# Mutating a nanobody against a bacterial thioesterase domain-containing protein

The target is a bacterial thioesterase domain-containing protein.

Target sequence: MTRHDATRINAPRPPPRRIWKQPSDLHTIAILAQGTLGEHLGIRFTEIGPDFLRASMPVDVRTRQPFGRLHGGASCALTEEIASMASWLCLSDPDQEAAVGIQISANHLRGKESGEVTATARPLHLGRSTHVWDVQIEDENQRPLCVARLTLAIIRQASVADTLSDIRPPP

Starting nanobody, numbered sequentially along the chain: QVQLVESGGGLVQPGGRLRLSCAASGFKNSINAMQWYRQSPGTERELVAAITIKDGKTDYGDSVKGRFTISRDNAKTTVYLEMNSLKPEDTATYYCSALQKPKYYWGRGTQVTVSS

Here is the predicted structure of the unmutated complex.
Amino acid sequence: MTRHDATRINAPRPPPRRIWKQPSDLHTIAILAQGTLGEHLGIRFTEIGPDFLRASMPVDVRTRQPFGRLHGGASCALTEEIASMASWLCLSDPDQEAAVGIQISANHLRGKESGEVTATARPLHLGRSTHVWDVQIEDENQRPLCVARLTLAIIRQASVADTLSDIRPPP
Amino acid sequence: QVQLVESGGGLVQPGGRLRLSCAASGFKNSINAMQWYRQSPGTERELVAAITIKDGKTDYGDSVKGRFTISRDNAKTTVYLEMNSLKPEDTATYYCSALQKPKYYWGRGTQVTVSS
């Protein structure tokens, strides 16, 4: 019978590997988010770690439900936004691949009437055909407001941009 | 055929200055932003400066704020990086990039060496 491994409980963990394959800076992903639902709701990306992405969203007239609390649908939109951006950053060939959300689940645990919420997306699975993200939405005191999961399908598509780039109008 | 061509790299003493240029050609639609990134061996590529082409808004990496300036020409096809007060830590290959949402395009890079 093998010895109990109690002496190995606190072995050092290796540092997290960087999961991003696309340039990962806050300026660029803010530009990618321009003219979208996320911009309209006031979603801002705030931090990129080696294996997580973080964003904030205000709790105000843009995101409240009729009784003055954060709308559960707004939390779902935040989940979709952060996980979709994180999946895009993980694509090796975004010209020929797209990450398309196919399932979202969310448990709304606590209401909030004002201030900001913070979402953190961490990978559960980064496969060739499927990405799954865990998304935790918290208040300013790091209390859970929503725990969510987004599944994305990774689909291959022909590059329309390269075709149009080869067509040059005369001067 | 989209091209980004960097120029202006070289060897310079600490405290010196350089001006990098990046000429964009072959883009059929508007470019959303252009950027300068840099990379030293054994490190990750880091943002140096960015400019949104439509409105001219700029952003800078923390280590270069106040020393580097990104700008563009009137035709919005060339961006520049004015590098002042250069330090040995600025030694890297400097890459121009263009974002035409959602795709990045990259130049081949130009070497900047600040030797003491």

All structures here are computed, and whether a mutation strengthens, weakens or preserves binding is a prediction rather than a measurement.

1. The binder's Tyr104, in CDR3, lies against target Pro23, Thr28 and Trp88 and hydrogen-bonds to Thr28. Would Tyr104 to Gly make the binder better? Probably not; predicted binding is worse. The mutant has no reliable placement on the target. Glycine removes both the ring and its hydroxyl, and may also loosen the loop.

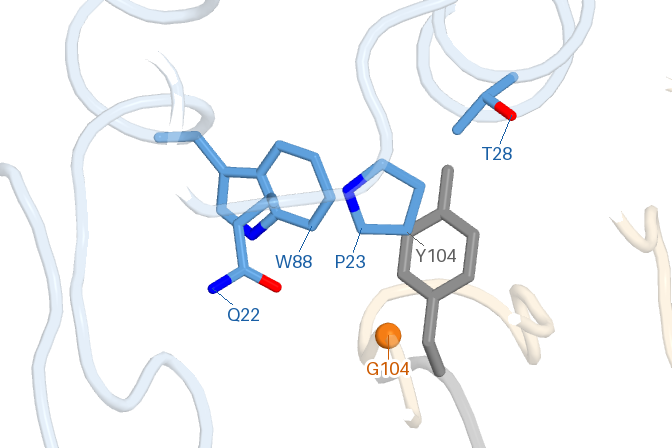
Tyr104 to Gly beside target Gln22, Pro23, Thr28 and Trp88, with the old side chain gray, the new one orange and the target's residues blue. The close-ups each come from a single predicted structure, whose polar contacts are dashed; the description keeps to bonds found in a majority of the models.

2. In the binder's CDR2, Asp59 rests against target His27. True or false: a mutant combining Asp59 to Gly with Tyr104 to Thr binds less tightly than the incumbent, still the starting design. True, it is predicted to bind less tightly. Its position is again uncertain. Threonine may be too short to replace tyrosine, but the two mutations cannot be judged separately.

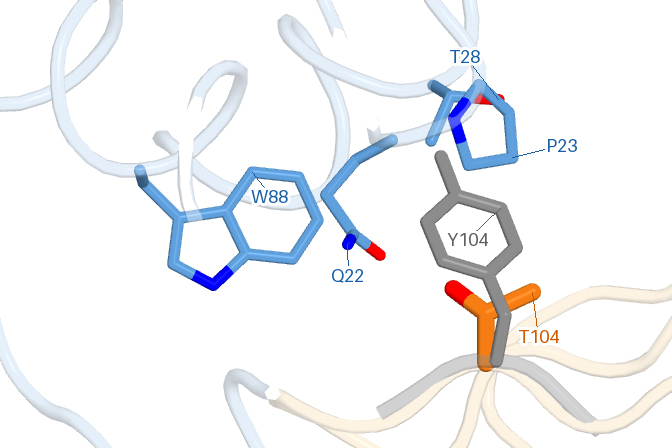
Tyr104 to Thr, laid onto the earlier design's pose, with target Gln22, Pro23, Thr28 and Trp88.

3. The binder's Asn32, in CDR1, grazes target Ile31, while Pro102, in CDR3, grazes target Leu32 and Trp88. True or false: Asn32 to Tyr with Pro102 to Ile makes a weaker binder. True, it is predicted to become weaker. Ile102 settles against Trp88, but Tyr32 finds no lasting partner. The binder shifts, its Leu99 leaves Ile31, and its Lys101 loses a hydrogen bond to the backbone of target Gln34. These losses probably outweigh the gain.

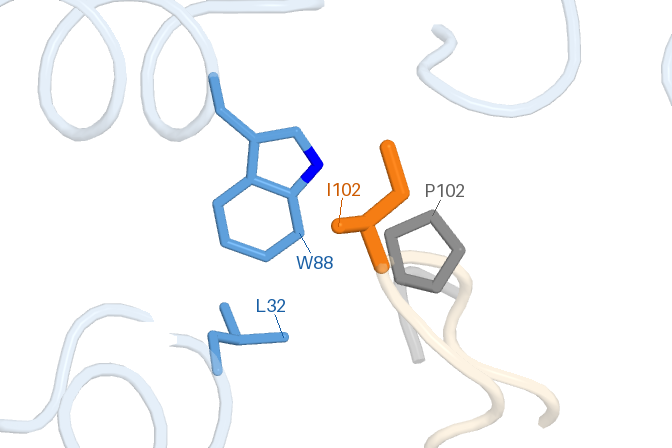
Pro102 to Ile beside target Leu32 and Trp88.

4. Would Asp59 to His, at the binder's contact with target His27, make the binder better? Probably, yes; predicted binding improves. His59 keeps that contact, and the binder's Gln35 now meets target Thr28. An imidazole ring plausibly offers His27 a broader surface than a small carboxylate does. This mutant becomes the incumbent.

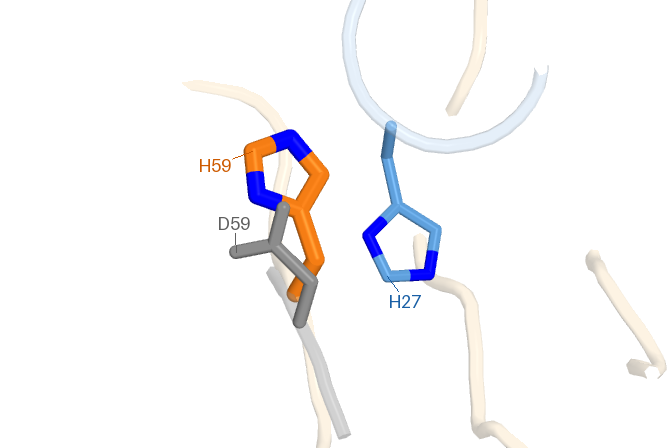
Asp59 to His beside target His27.

5. The binder's Leu99, in CDR3, nestles against Ile31 and Leu32 on a target helix. True or false: the Leu99 to Val mutant binds less tightly than the incumbent. True, its modelled binding is less tight. Val99 holds no consistent contact and the binder moves. Its Tyr37 gains a hydrogen bond to target Thr28 and its Tyr104 meets Leu32, but Gln35 loses its contact with Thr28 and Tyr104 its hydrogen bond there. Valine seems too short to reach this hydrophobic patch.

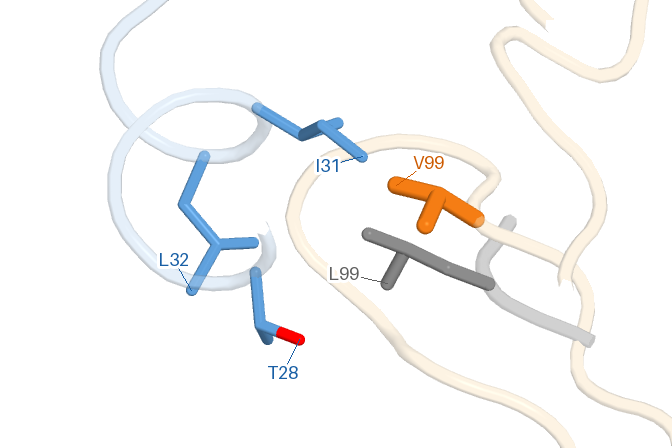
Leu99 to Val beside target Thr28, Ile31 and Leu32.

6. The binder's Pro102 only brushes target Leu32 and Trp88. True or false: Pro102 to Ala makes a weaker binder. True, it is predicted to become much weaker. No dependable binding position emerges. Such light contacts hardly explain so large a loss, so proline's rigid ring may be holding CDR3 in shape in this incumbent.

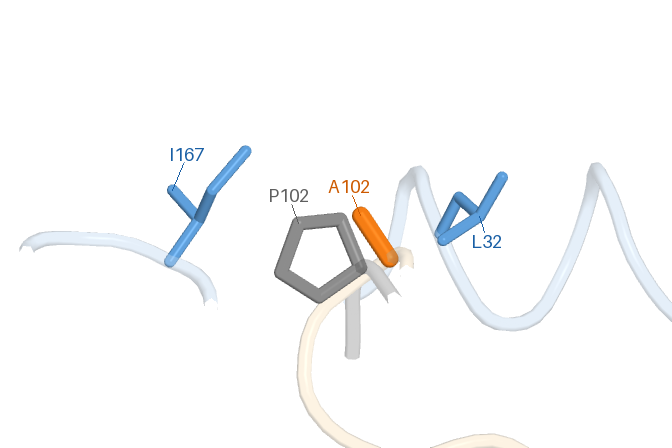
Pro102 to Ala with target Leu32 and Ile167.

7. The binder's Lys103, in CDR3, lies against target Asp95 and forms a salt bridge with it. Would Lys103 to Arg make the binder better? Probably not; predicted binding looks about the same. Arg103 keeps the contact and the salt bridge, while the binder's Ala50 slips off target His27. Either long, positive side chain appears to satisfy Asp95. The incumbent keeps its lysine.

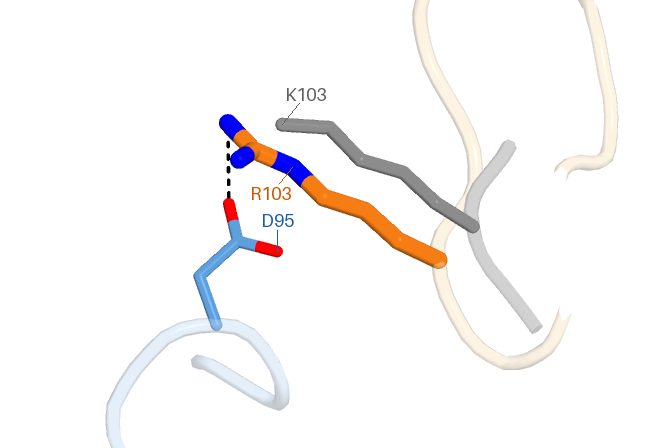
Lys103 to Arg beside target Asp95.

8. The binder's Asn32 and Ala33, both in CDR1, make only glancing contact with target Ile31. True or false: the mutant with Asn32 to Met and Ala33 to Val binds less tightly than the incumbent. True, it is predicted to bind far less tightly. The model cannot place it with confidence. Added bulk may crowd the target helix, though either mutation could be responsible.

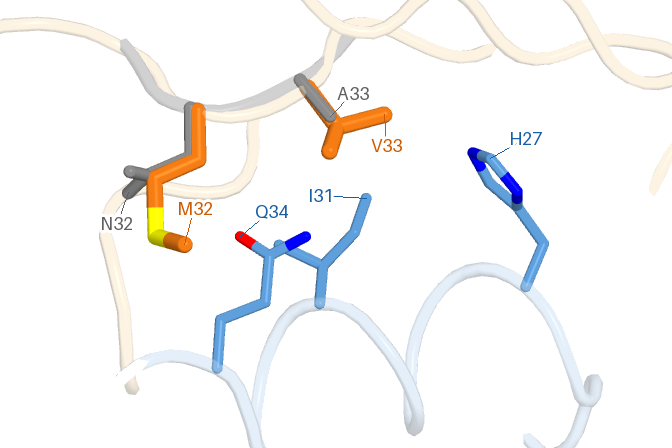
Asn32 to Met and Ala33 to Val, laid onto the earlier design's pose, with target His27, Ile31 and Gln34.

9. True or false: Pro102 to Asp, where the binder skims target Leu32 and Trp88, makes a weaker binder. True, its computed binding is far weaker. The mutant finds no convincing orientation. Aspartate gives up proline's rigidity and would put a charge beside hydrophobic side chains, and both effects could hurt.

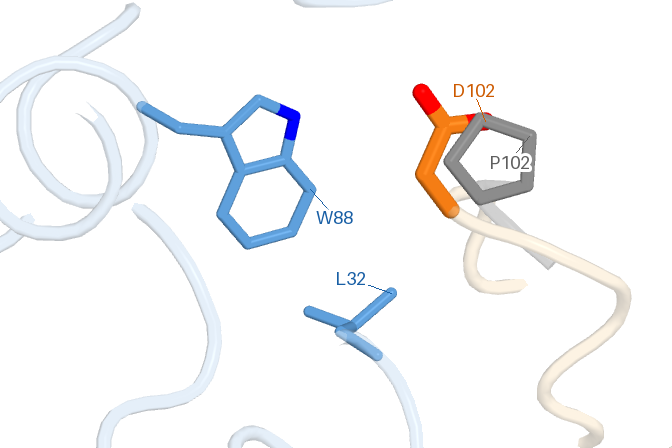
Pro102 to Asp, laid onto the earlier design's pose, with target Leu32 and Trp88.

10. The binder's Ala33 lightly touches target Ile31, and its His59 leans on target His27. Would Ala33 to Val with His59 to Phe make the binder better? Probably not; the prediction is much worse. The binding position is again unresolved. Both mutants carrying Val33 fare badly, which casts suspicion on it, but neither isolates it, and Phe59 also loses histidine's polar nitrogens.

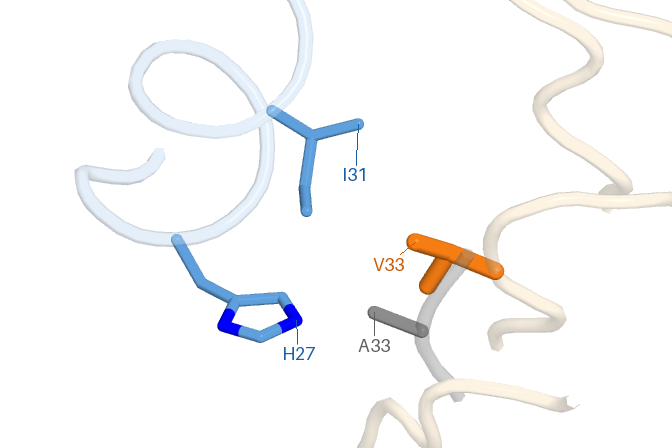
Ala33 to Val beside target His27 and Ile31.

11. The binder's Asn32 sits at the edge of target Ile31, and Lys103 pairs with target Asp95. True or false: the mutant with Asn32 to Leu and Lys103 to Arg binds less tightly than the incumbent. True, it is expected to bind less tightly. The binder's Leu32 presses against Ile31 and Arg103 keeps the salt bridge, but the binder shifts and its Gln35 leaves target Thr28. Since Arg103 alone changes little, the leucine is the likelier cause.

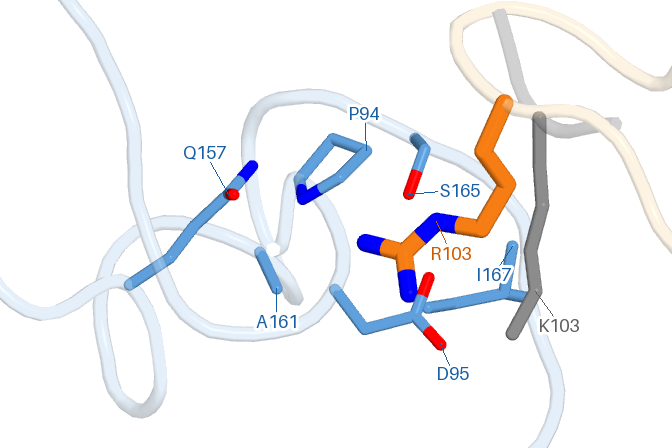
Lys103 to Arg with target Pro94, Asp95 and Gln157 among the residues drawn.

12. True or false: Pro102 to Ile on its own, at the binder's faint contact with target Leu32 and Trp88, makes a weaker binder. True, it is predicted to become weaker. Ile102 lies against Leu32, but the binder moves, and its Lys101 loses both Leu32 and the hydrogen bond to Gln34's backbone. The new hydrophobic contact seems to come at its neighbor's expense.

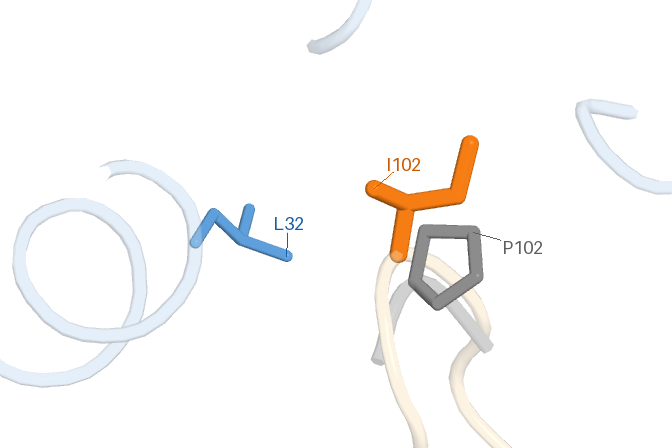
Pro102 to Ile beside target Leu32.

13. Would Ala33 to Phe, where the binder just reaches target Ile31, make the binder better? Probably not; predicted binding is far worse. The ring meets target Thr28 and Ile31, while the binder's Gln35 loses Thr28. That exchange does not fully explain the size of the drop, but the space beside the helix may be too tight for a large side chain.

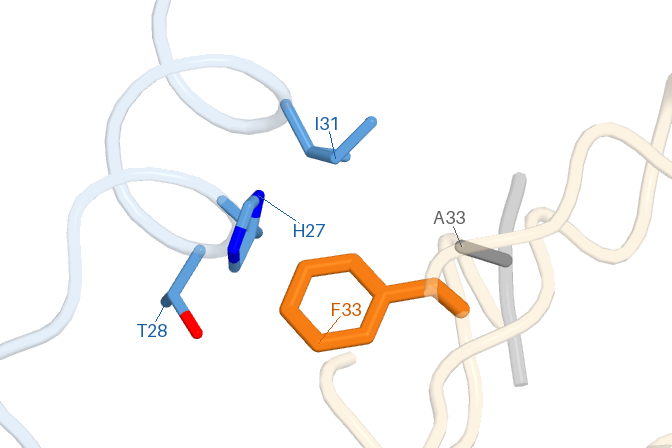
Ala33 to Phe beside target His27, Thr28 and Ile31.

14. The binder's Tyr104 spans target Pro23, Thr28 and Trp88, with a hydrogen bond to Thr28. True or false: the Tyr104 to Arg mutant binds less tightly than the incumbent. False; it is predicted to bind more tightly. Arg104 hydrogen-bonds to target Gln22 and Thr28 and stays against Trp88. The binder resettles: its Gln35 and Tyr37 hydrogen-bond to Thr28 and its Arg45 meets Pro23, although Ala50 leaves His27 and Lys103 loses its salt bridge. Arginine probably fits because it is long enough to lie along tryptophan while its tip reaches polar partners. This mutant, carrying His59 and Arg104, becomes the incumbent.

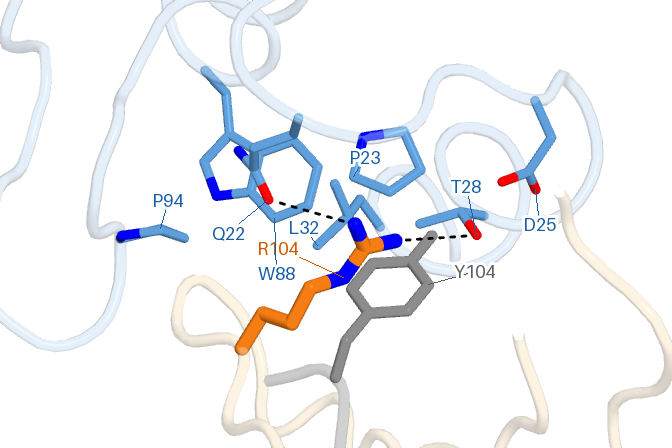
Tyr104 to Arg with target Gln22, Pro23, Thr28 and Trp88 among the residues drawn.

15. The binder's Ala33 now sits snugly against target Ile31. True or false: Ala33 to Ile makes a weaker binder. True, it is predicted to become far weaker. Ile33 meets target His27 instead, and the binder shifts. It gains some contacts, including Lys103's salt bridge to Asp95, but its Tyr37 loses the hydrogen bond to Thr28, Leu47 leaves His27 and Leu99 leaves Trp88. As with phenylalanine, the extra bulk appears to disturb the surrounding fit.

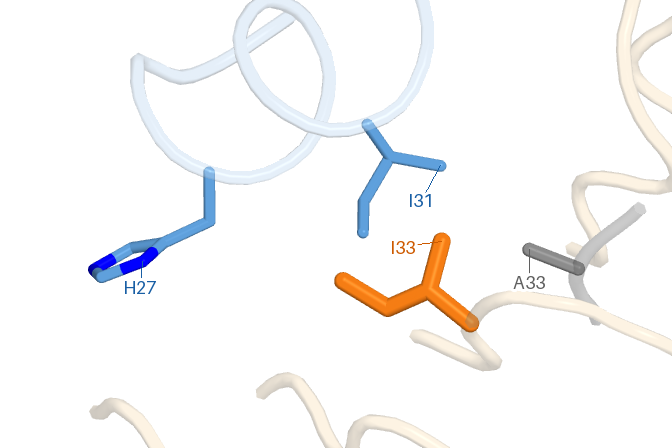
Ala33 to Ile beside target His27 and Ile31.

16. The binder's Arg104 hydrogen-bonds to target Gln22 and Thr28 and rests on Trp88. Would Arg104 to His make the binder better? Probably not; modelled binding is much worse. His104 merely touches Thr28. As the binder moves, its Ala50 regains His27, but Gln35 loses its hydrogen bond to Thr28, Arg45 leaves Pro23 and Leu99 leaves Trp88. Histidine probably lacks the reach that this position needs.

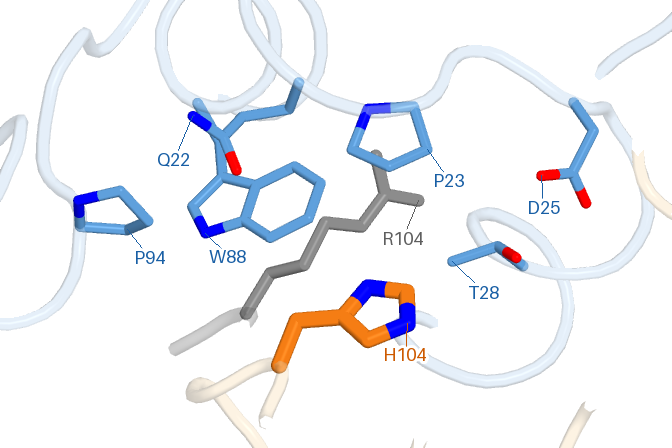
Arg104 to His with target Gln22, Thr28 and Trp88 among the residues drawn.

17. The binder's Lys28, in CDR1, has no persistent contact with the target. True or false: the Lys28 to Ser mutant binds less tightly than the incumbent. False; predicted binding is roughly equal. Ser28 likewise finds no partner, which probably explains the tolerance. The binder's Arg104 loses its hydrogen bond to target Gln22 at little apparent cost. The incumbent stays.

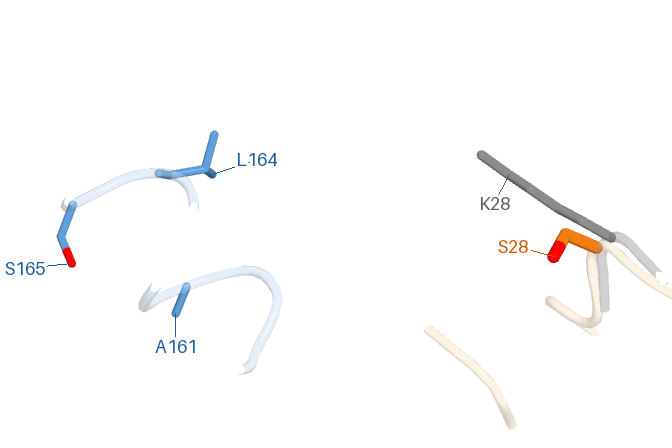
Lys28 to Ser with target Ala161, Leu164 and Ser165.

18. The binder's Pro102 now makes a backbone hydrogen bond to target Trp88, and Lys103 lies against target Pro94 and Asp95. True or false: Pro102 to Ala with Lys103 to Arg makes a weaker binder. False, it is predicted to become stronger. Ala102 keeps the backbone bond, while Arg103 stays against Asp95 and hydrogen-bonds to its backbone and to target Gln157. The binder's Arg104 now meets Pro94, forming a hydrogen bond between their backbones. Its Leu99 and Lys101 release target Leu32, and Lys101 loses its bond to Gln34. Neither mutation helped alone when Tyr104 was present, so the gain may depend on their pairing, on the fit that came with Arg104, or on both. Both are kept.

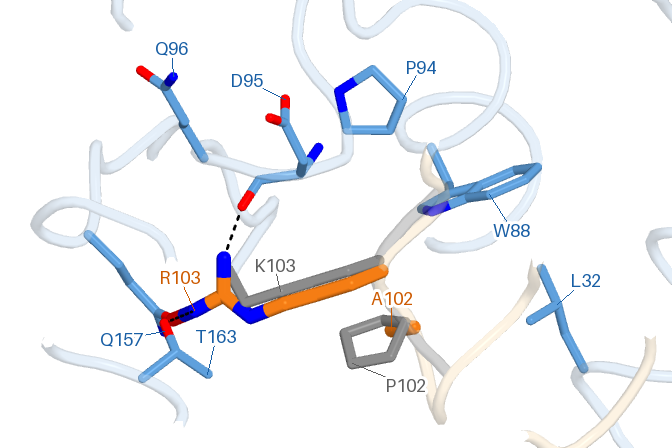
Pro102 to Ala and Lys103 to Arg with target Trp88, Pro94, Asp95 and Gln157 among the residues drawn.

This last mutant is the best overall, carrying Asp59 to His, Pro102 to Ala, Lys103 to Arg and Tyr104 to Arg. It is predicted to bind far better than the starting design, with a confidently modelled interface.

Final sequence: QVQLVESGGGLVQPGGRLRLSCAASGFKNSINAMQWYRQSPGTERELVAAITIKDGKTHYGDSVKGRFTISRDNAKTTVYLEMNSLKPEDTATYYCSALQKARRYWGRGTQVTVSS

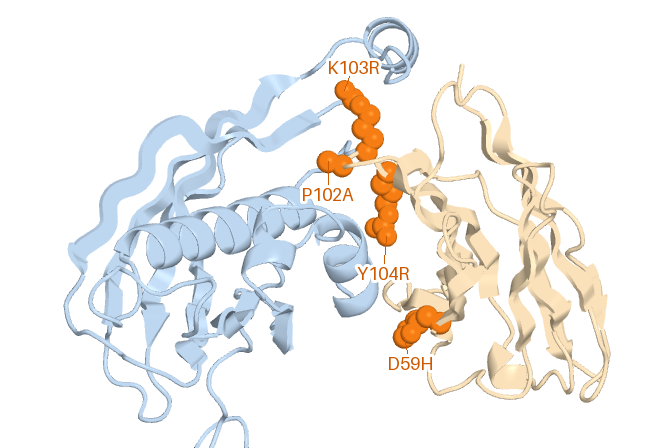
The whole final complex, with the target pale blue, the binder pale orange and the side chains that differ from the start as orange spheres.

What does this target want from a binder? The predictions favor a long side chain with a polar tip at binder position 104, with arginine the best tried, reaching target Gln22, Thr28 and Trp88. They favor leucine over valine at 99, against target Ile31, and histidine over aspartate at 59, against target His27. At 103, a long, positive side chain suits the region around target Asp95.

The rest of the modelled interface rests largely on unchanged binder residues. Gln35 and Tyr37 hydrogen-bond to target Thr28, and Tyr37 also to Asp25. Tyr37, Arg45 and Trp106 surround target Pro23, Leu47 covers Asp25 and His27, and Glu44 forms a salt bridge with target Arg18.

The predictions disfavor short side chains at 104 and anything tried that is larger than alanine at 33. Every mutant with a bulkier residue at 32 also fares worse, though always with a second mutation present. Position 102 depends on its neighbors: proline is preferred alongside Tyr104, and alanine is favored only in company with Arg103 and Arg104. A new hydrophobic contact is best avoided when it displaces those already in place.